User: The target is a cyanobacterial FeoA-like domain, from a family associated with ferrous iron transport. Where does this 83-residue helical minibinder sit on it?

Target: MQGASLKLLRSHERGVITRMKPLHETTAQKLKALGLTLGRSITVEQRFPRFIVRLGSDRHALDEAMINAIYVRIVEH

Starting binder: SIRRILRRLRREFREVAEEFNEAVRRGEARGDPGFLRSVISFLSRAIRLLRYLHAISSGREQERVYALFKKMSGIADYAESLQ

Folding the sequences together gives this model.
């Protein structure tokens, strides 16, 4: 079951990670280190100048490879 | 086809964006909540379609879908801020 690419979430939208497709092992390692794993709820706080997501109380700036690797089911409301 | 759908969405968006920007320029948007709801409703449905089109496309078509998403998202965010 595929969701939408993370890059197509609006600011302040929330989603649950349903799939990750990192192209490189270094990207996969970064995602794991930040706690970006299947089933995790994330919120897009900012799209520009840096793409910032919130995981619980933590905020992380994601690079383009990480953003492109993440697919979410968007939580409506 | 994806190209045809995207071309229609671009045309519809241009028309909506022009009308919305004109209402903002005239200072009329805040006083017309029905209009704001219609703009937001169109953009929400269109963005949902763009997410689908992005998922089934690649290359330049995917880039074009993303570019249109960025434009629609910006207007939707601003329209919501006026409510």
């Amino acid at each position: 079951m595929q969701g939408a690419s993370l890059k197509l979430l609006r600011s302040h939208e929330r989603g649950v990670i349903t799939r990750m497709k990192p192209l490189h092992e270094t990207t996969a390692q970064k995602l794991k280190a930040l706690g970006l794993t299947l089933g995790r709820s994330i919120t897009v706080e900012q799209r520009f100048p840096r793409f910032i997501v919130r995981l619980g109380s933590d905020r992380h700036a994601l690079d383009e490879a990480m953003i492109n690797a993440i697919y979410v089911r968007i939580v409506e409301h | 086809s994806i190209r045809r759908i995207l071309r229609r969405l671009r045309r519809e968006f241009r028309e909506v964006a022009e009308e919305f920007n004109e209402a903002v320029r005239r200072g009329e948007a805040r006083g017309d909540p029905g209009f704001l709801r219609s703009v937001i409703s169109f953009l929400s449905r269109a963005i949902r379609l763009l997410r689908y089109l992005h998922a089934i496309s690649s290359g330049r078509e995917q880039e074009r879908v993303y570019a249109l998403f960025k434009k629609m998202s910006g207007i939707a965010d601003y329209a919501e801020s006026l409510q």

Reply: Its second and third helices face the target's N-terminal loop, around Lys7 to Arg10, along with loop residue Arg47 and strand residues Glu13 and Ile74. All structures and effects on binding here are computed, not measured.

User: Is D77G+E80Y predicted to bind better, worse or the same as the starting baseline?

Reply: Far worse. The binder's Asp77 and Glu80, on helix 3, both form salt bridges with the target's Arg10. Glycine and tyrosine supply no negative charge, and the mutant has no reliable docking position.

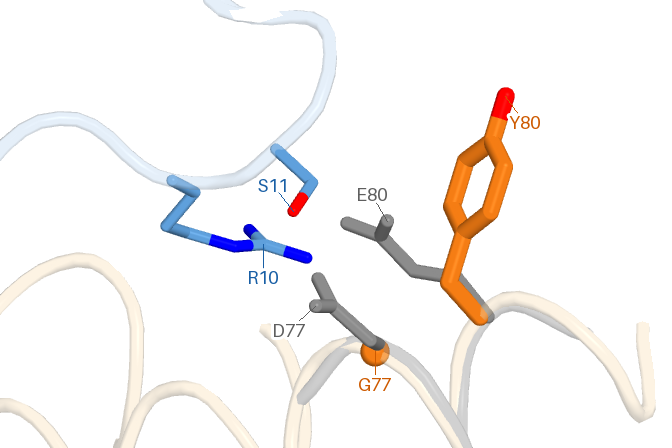
D77G+E80Y laid onto the baseline pose by target Arg10 and Ser11, with old side chains gray, new ones orange and target residues blue. These views use one predicted model apiece and draw its polar contacts as dashes; only those that persist from model to model count as bonds in the text.

User: Does F69L+E80D weaken predicted binding?

Reply: Yes, greatly, leaving the pose uncertain. The binder's Phe69, on helix 3, rests against target Leu8, Leu9, Arg10 and Arg47. Leucine lacks its broad ring, while aspartate at 80 keeps the charge but shortens the reach. Either could be responsible.

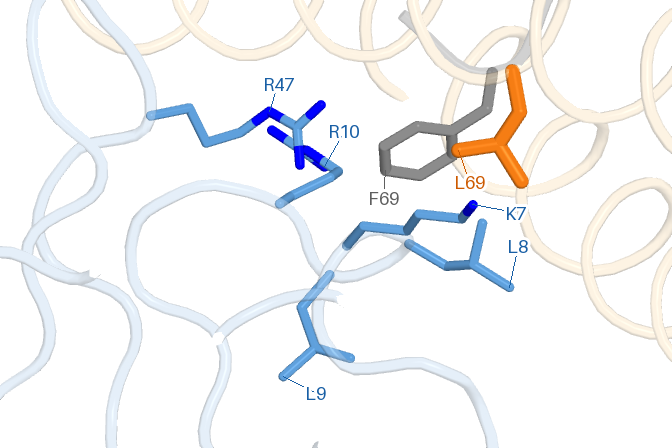
F69L beside target Leu8, Leu9, Arg10 and Arg47.

User: Tell me plainly whether N21Y+Y78R helps or harms in the model.

Reply: Neither, really. Binder positions 21, on helix 1, and 78, on helix 3, make no lasting target contact before or after. The baseline stays.

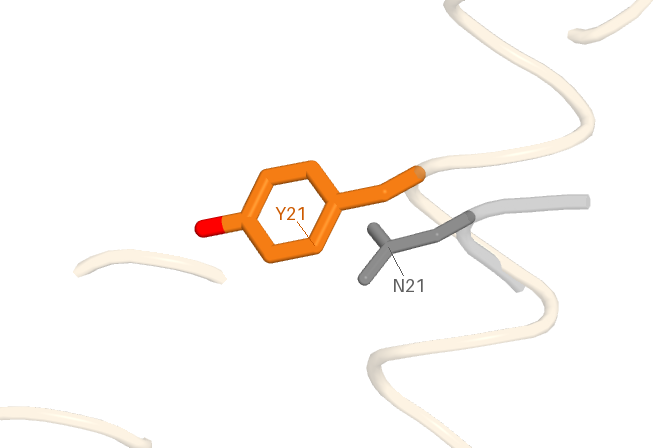
N21Y, with no target residue close enough to draw.

User: How is D77N+E80N expected to compare with the baseline?

Reply: Far worse, with no dependable pose. Asparagine can still form hydrogen bonds, but it cannot replace these acids' salt bridges to target Arg10. That suggests polarity alone is not enough here.

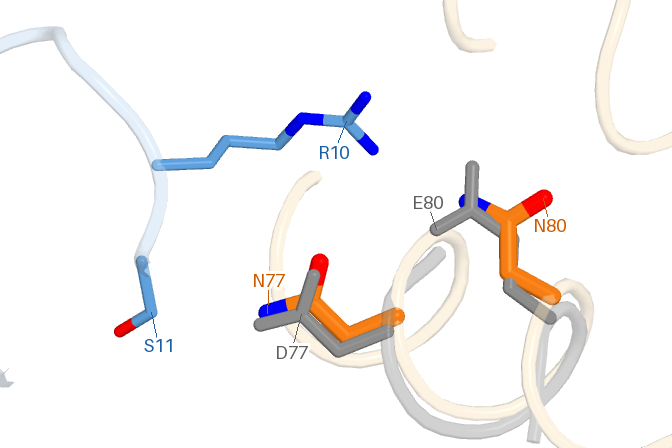
D77N+E80N near target Arg10 and Ser11.

User: Does S73D+G74R weaken computed binding?

Reply: No, it strengthens it, and this mutant becomes the baseline. On helix 3, the binder's Ser73 only grazes target Arg10, whereas Asp73 forms salt bridges with both Arg10 and Arg47. The binder's Phe69 loses its contact with Leu9, and position 74 stays off the target. An acid between the arginines probably explains the gain, though the changes come together.

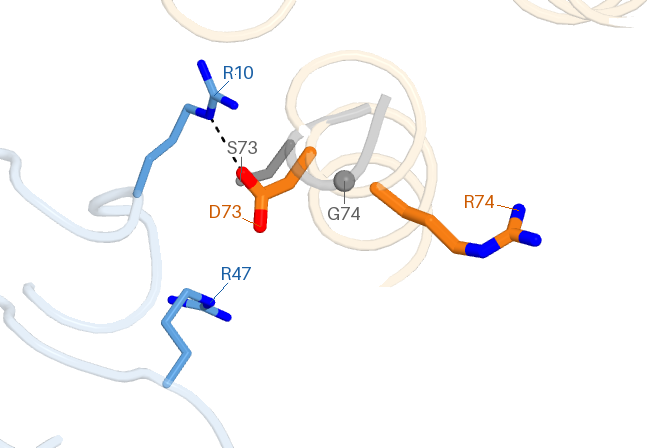
S73D+G74R with target Arg10 and Arg47.

User: Is R48Q+E80P predicted to help or harm?

Reply: It harms. Binder position 48, on helix 2, has no consistent contact in either form. Proline at 80 removes the salt bridge to target Arg10 and may distort the helix end, although the binder's Ala76 gains a backbone hydrogen bond to that arginine. The complex stays docked, perhaps because Asp73 and Asp77 remain.

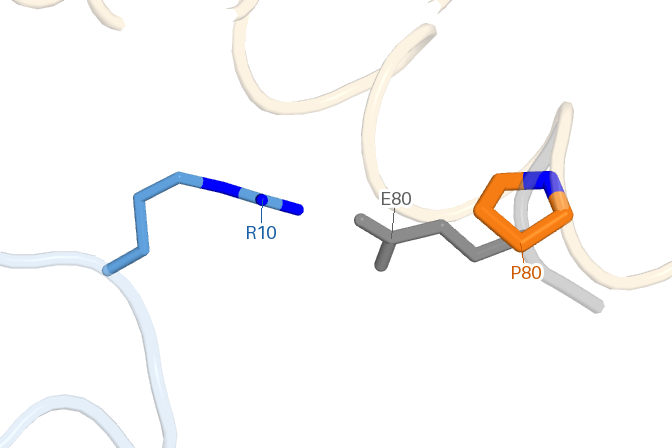
E80P near target Arg10.

User: Is H54I+D73G better, worse or the same in the prediction?

Reply: Far worse, and no clear pose emerges. The binder's His54, on helix 2, lies against target Leu8, and branched isoleucine may fit poorly there. Glycine at 73 gives up the salt bridges to Arg10 and Arg47 and tends to loosen helices. Their shares of the loss cannot be separated.

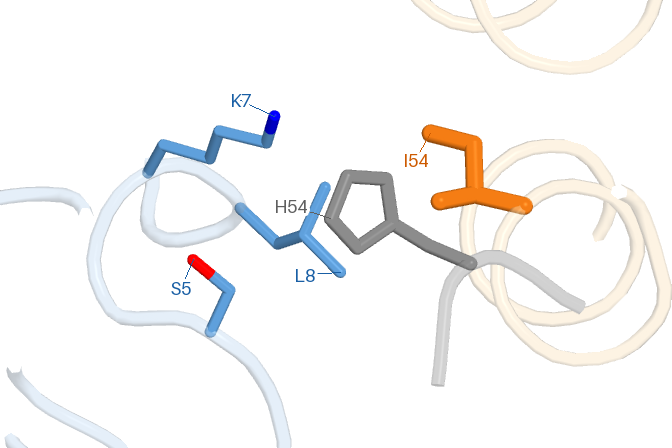
H54I beside target Ser5, Lys7 and Leu8.

User: Does Y66W+F69M weaken modelled binding?

Reply: Yes, severely, with no trustworthy placement. The binder's Tyr66, on helix 3, packs against target Lys7 and Leu8 and hydrogen-bonds to Arg47. Tryptophan is bulkier and lacks that hydroxyl, while methionine replaces the flat ring at 69 with a flexible chain. Both plausibly spoil the fit.

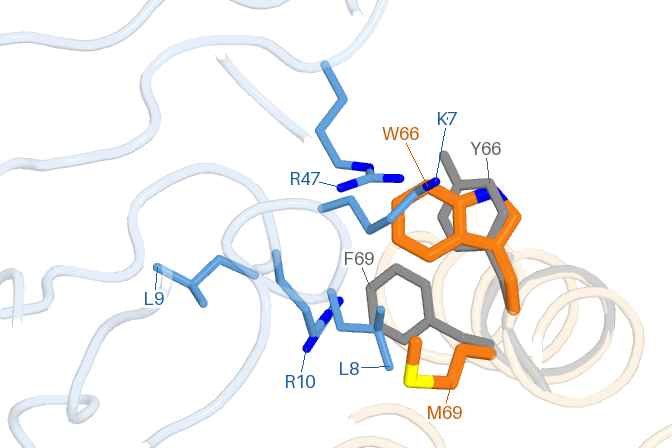
Y66W+F69M laid onto the baseline pose by target Lys7 to Arg10 and Arg47.

User: Tell me whether K70Q+Y78R helps or harms predicted binding.

Reply: It helps, and both changes enter the baseline. On helix 3, binder position 70 only brushes target Arg47 as either lysine or glutamine, and 78 remains out of contact. Removing a positive charge near Arg47 could ease repulsion, but the contacts do not explain the gain.

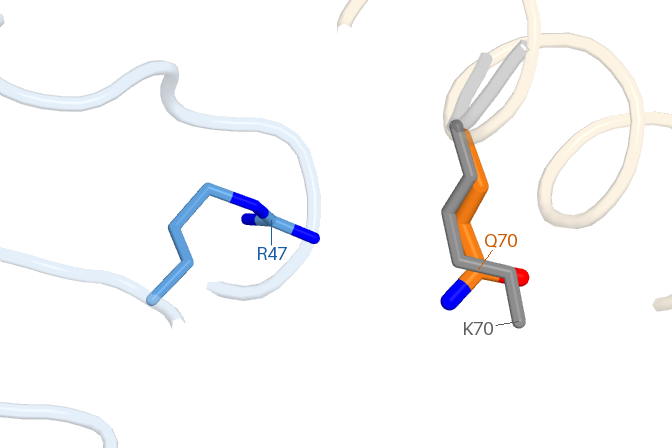
K70Q near target Arg47.

User: Where do the predictions put R51S+D77A against the baseline?

Reply: Far below it, without a settled pose. The binder's Arg51, on helix 2, packs against target Ala4, Leu8 and Ile74, hydrogen-bonds to the Leu8 backbone and forms a salt bridge with Glu13. Serine is too short and uncharged to do all that. Alanine at 77 also drops a salt bridge to Arg10, so Arg51's own share is unknown.

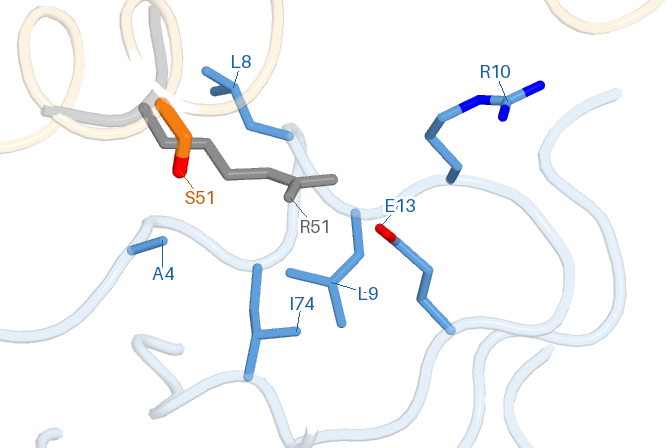
R51S laid onto the baseline pose by target Ala4, Leu8, Glu13 and Ile74.

User: Is E18R+Q70K expected to weaken binding?

Reply: Yes, it is. Binder position 18, on helix 1, stays clear of the target, and the restored Lys70 skims target Arg47 just as glutamine does. The binder becomes more positive, but no contact accounts for the decline.

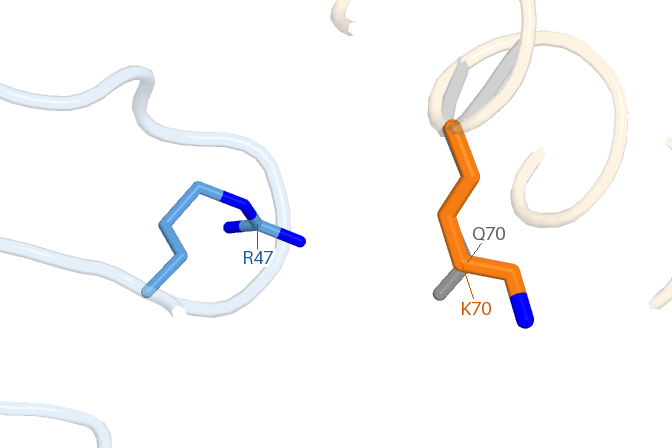
Q70K beside target Arg47.

User: Does F69M+D77E help or harm, as modelled?

Reply: It harms badly, and the docking becomes unreliable. Methionine again removes the binder's ring from target Leu8, Arg10 and Arg47. Glutamate at 77 keeps the charge that pairs with Arg10 but adds length. I suspect the lost ring, though neither change appears alone.

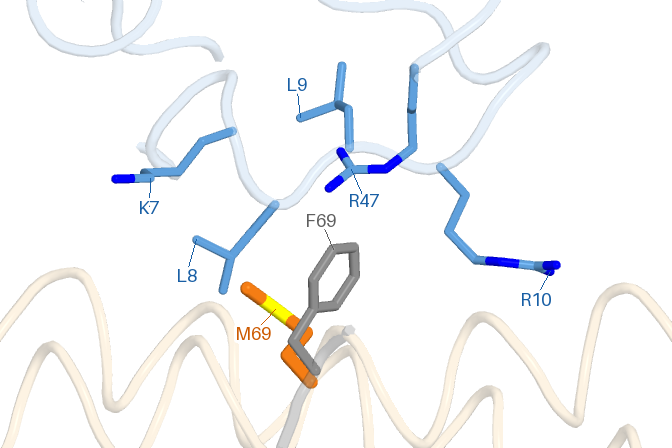
F69M laid onto the baseline pose by target Leu8, Arg10 and Arg47.

User: Is R48K+F69Y computed to be better, worse or the same?

Reply: Far worse. In this baseline the binder's Arg48 forms a salt bridge with target Glu76, which lysine hardly reaches. Tyr69 keeps the ring's packing and adds hydrogen bonds to the target backbone at Leu8, Leu9 and Arg10. Those bonds may not repay the cost of burying a hydroxyl, or the lost salt bridge may matter. Extra contacts need not mean a better design.

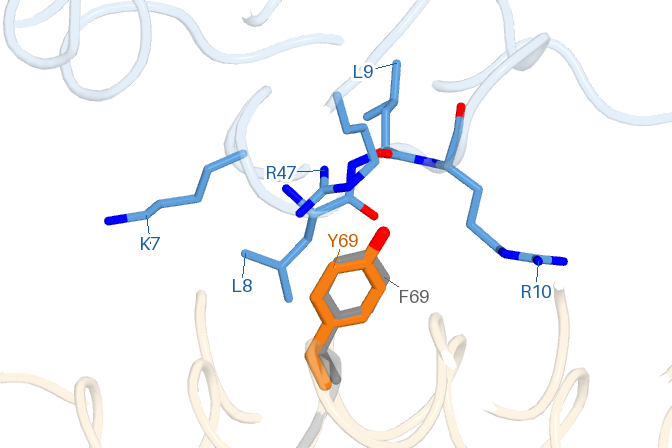
F69Y against target Leu8, Leu9, Arg10 and Arg47.

User: Does R64E+D73S weaken predicted binding?

Reply: Yes, sharply. Binder position 64, on helix 3, is off the interface either way. Serine at 73 reduces the salt bridges with target Arg10 and Arg47 to glancing contact. This supports a role for Asp73, although an indirect effect from 64 remains possible.

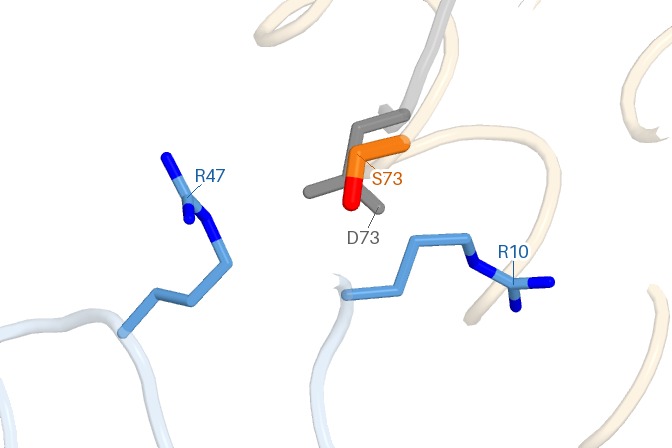
D73S near target Arg10 and Arg47.

User: Plainly, is F69A+A76Q expected to help or harm?

Reply: It harms greatly, with no convincing pose. Alanine at binder position 69 probably leaves a gap against target Leu8, Arg10 and Arg47. Further along helix 3, Ala76 lightly touches Arg10, and the larger glutamine might crowd it.

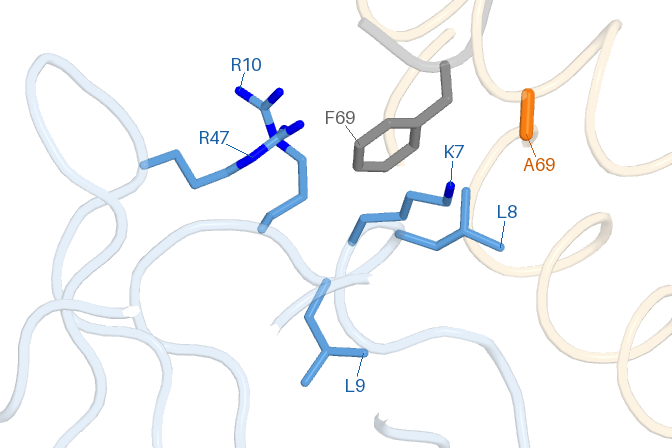
F69A beside target Leu8, Arg10 and Arg47.

User: And is A23K+Q70K predicted to be better, worse or the same?

Reply: Better, so both changes are kept. Binder position 23, on helix 1, makes no stable target contact, and 70 still just brushes target Arg47. Elsewhere, the binder's Tyr52, on helix 2, now packs against target Met1, though the link to these changes is unclear. Since Q70K appears in both a gain and a loss, simple repulsion at 70 is a poor explanation.

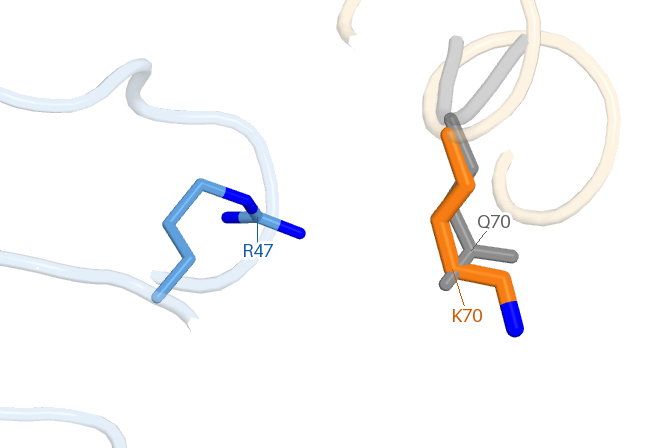
Q70K next to target Arg47.

User: Which design comes out best, and what does this target want from a binder?

Reply: That last mutant, which differs from the start by A23K+S73D+G74R+Y78R. It has a confidently modelled interface and is predicted to bind far better than the starting design.

Final binder: SIRRILRRLRREFREVAEEFNEKVRRGEARGDPGFLRSVISFLSRAIRLLRYLHAISSGREQERVYALFKKMDRIADRAESLQ

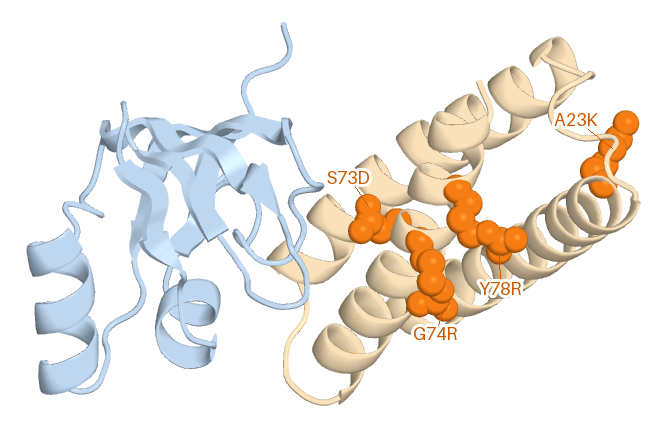
The final complex, with the target pale blue, the binder pale orange and side chains that differ from the start as orange spheres.

The predictions favor a row of acids on the binder's helix 3: Asp73 between target Arg10 and Arg47, with Asp77 and Glu80 also meeting Arg10. Beside them, they favor phenylalanine at 69, against Leu8, Arg10 and Arg47. The best design also retains the binder's aromatic Tyr66 and His54 around target Leu8, and the long, positive Arg51 reaching Glu13, while Tyr52 rests on Met1.

They argue against neutralizing those acids or replacing Phe69 with leucine, methionine, alanine or even tyrosine. Binder positions 23, 70, 74 and 78 show no clear side-chain requirement from their contacts. Because every mutant pairs two changes, the recurring patterns deserve more weight than any single substitution.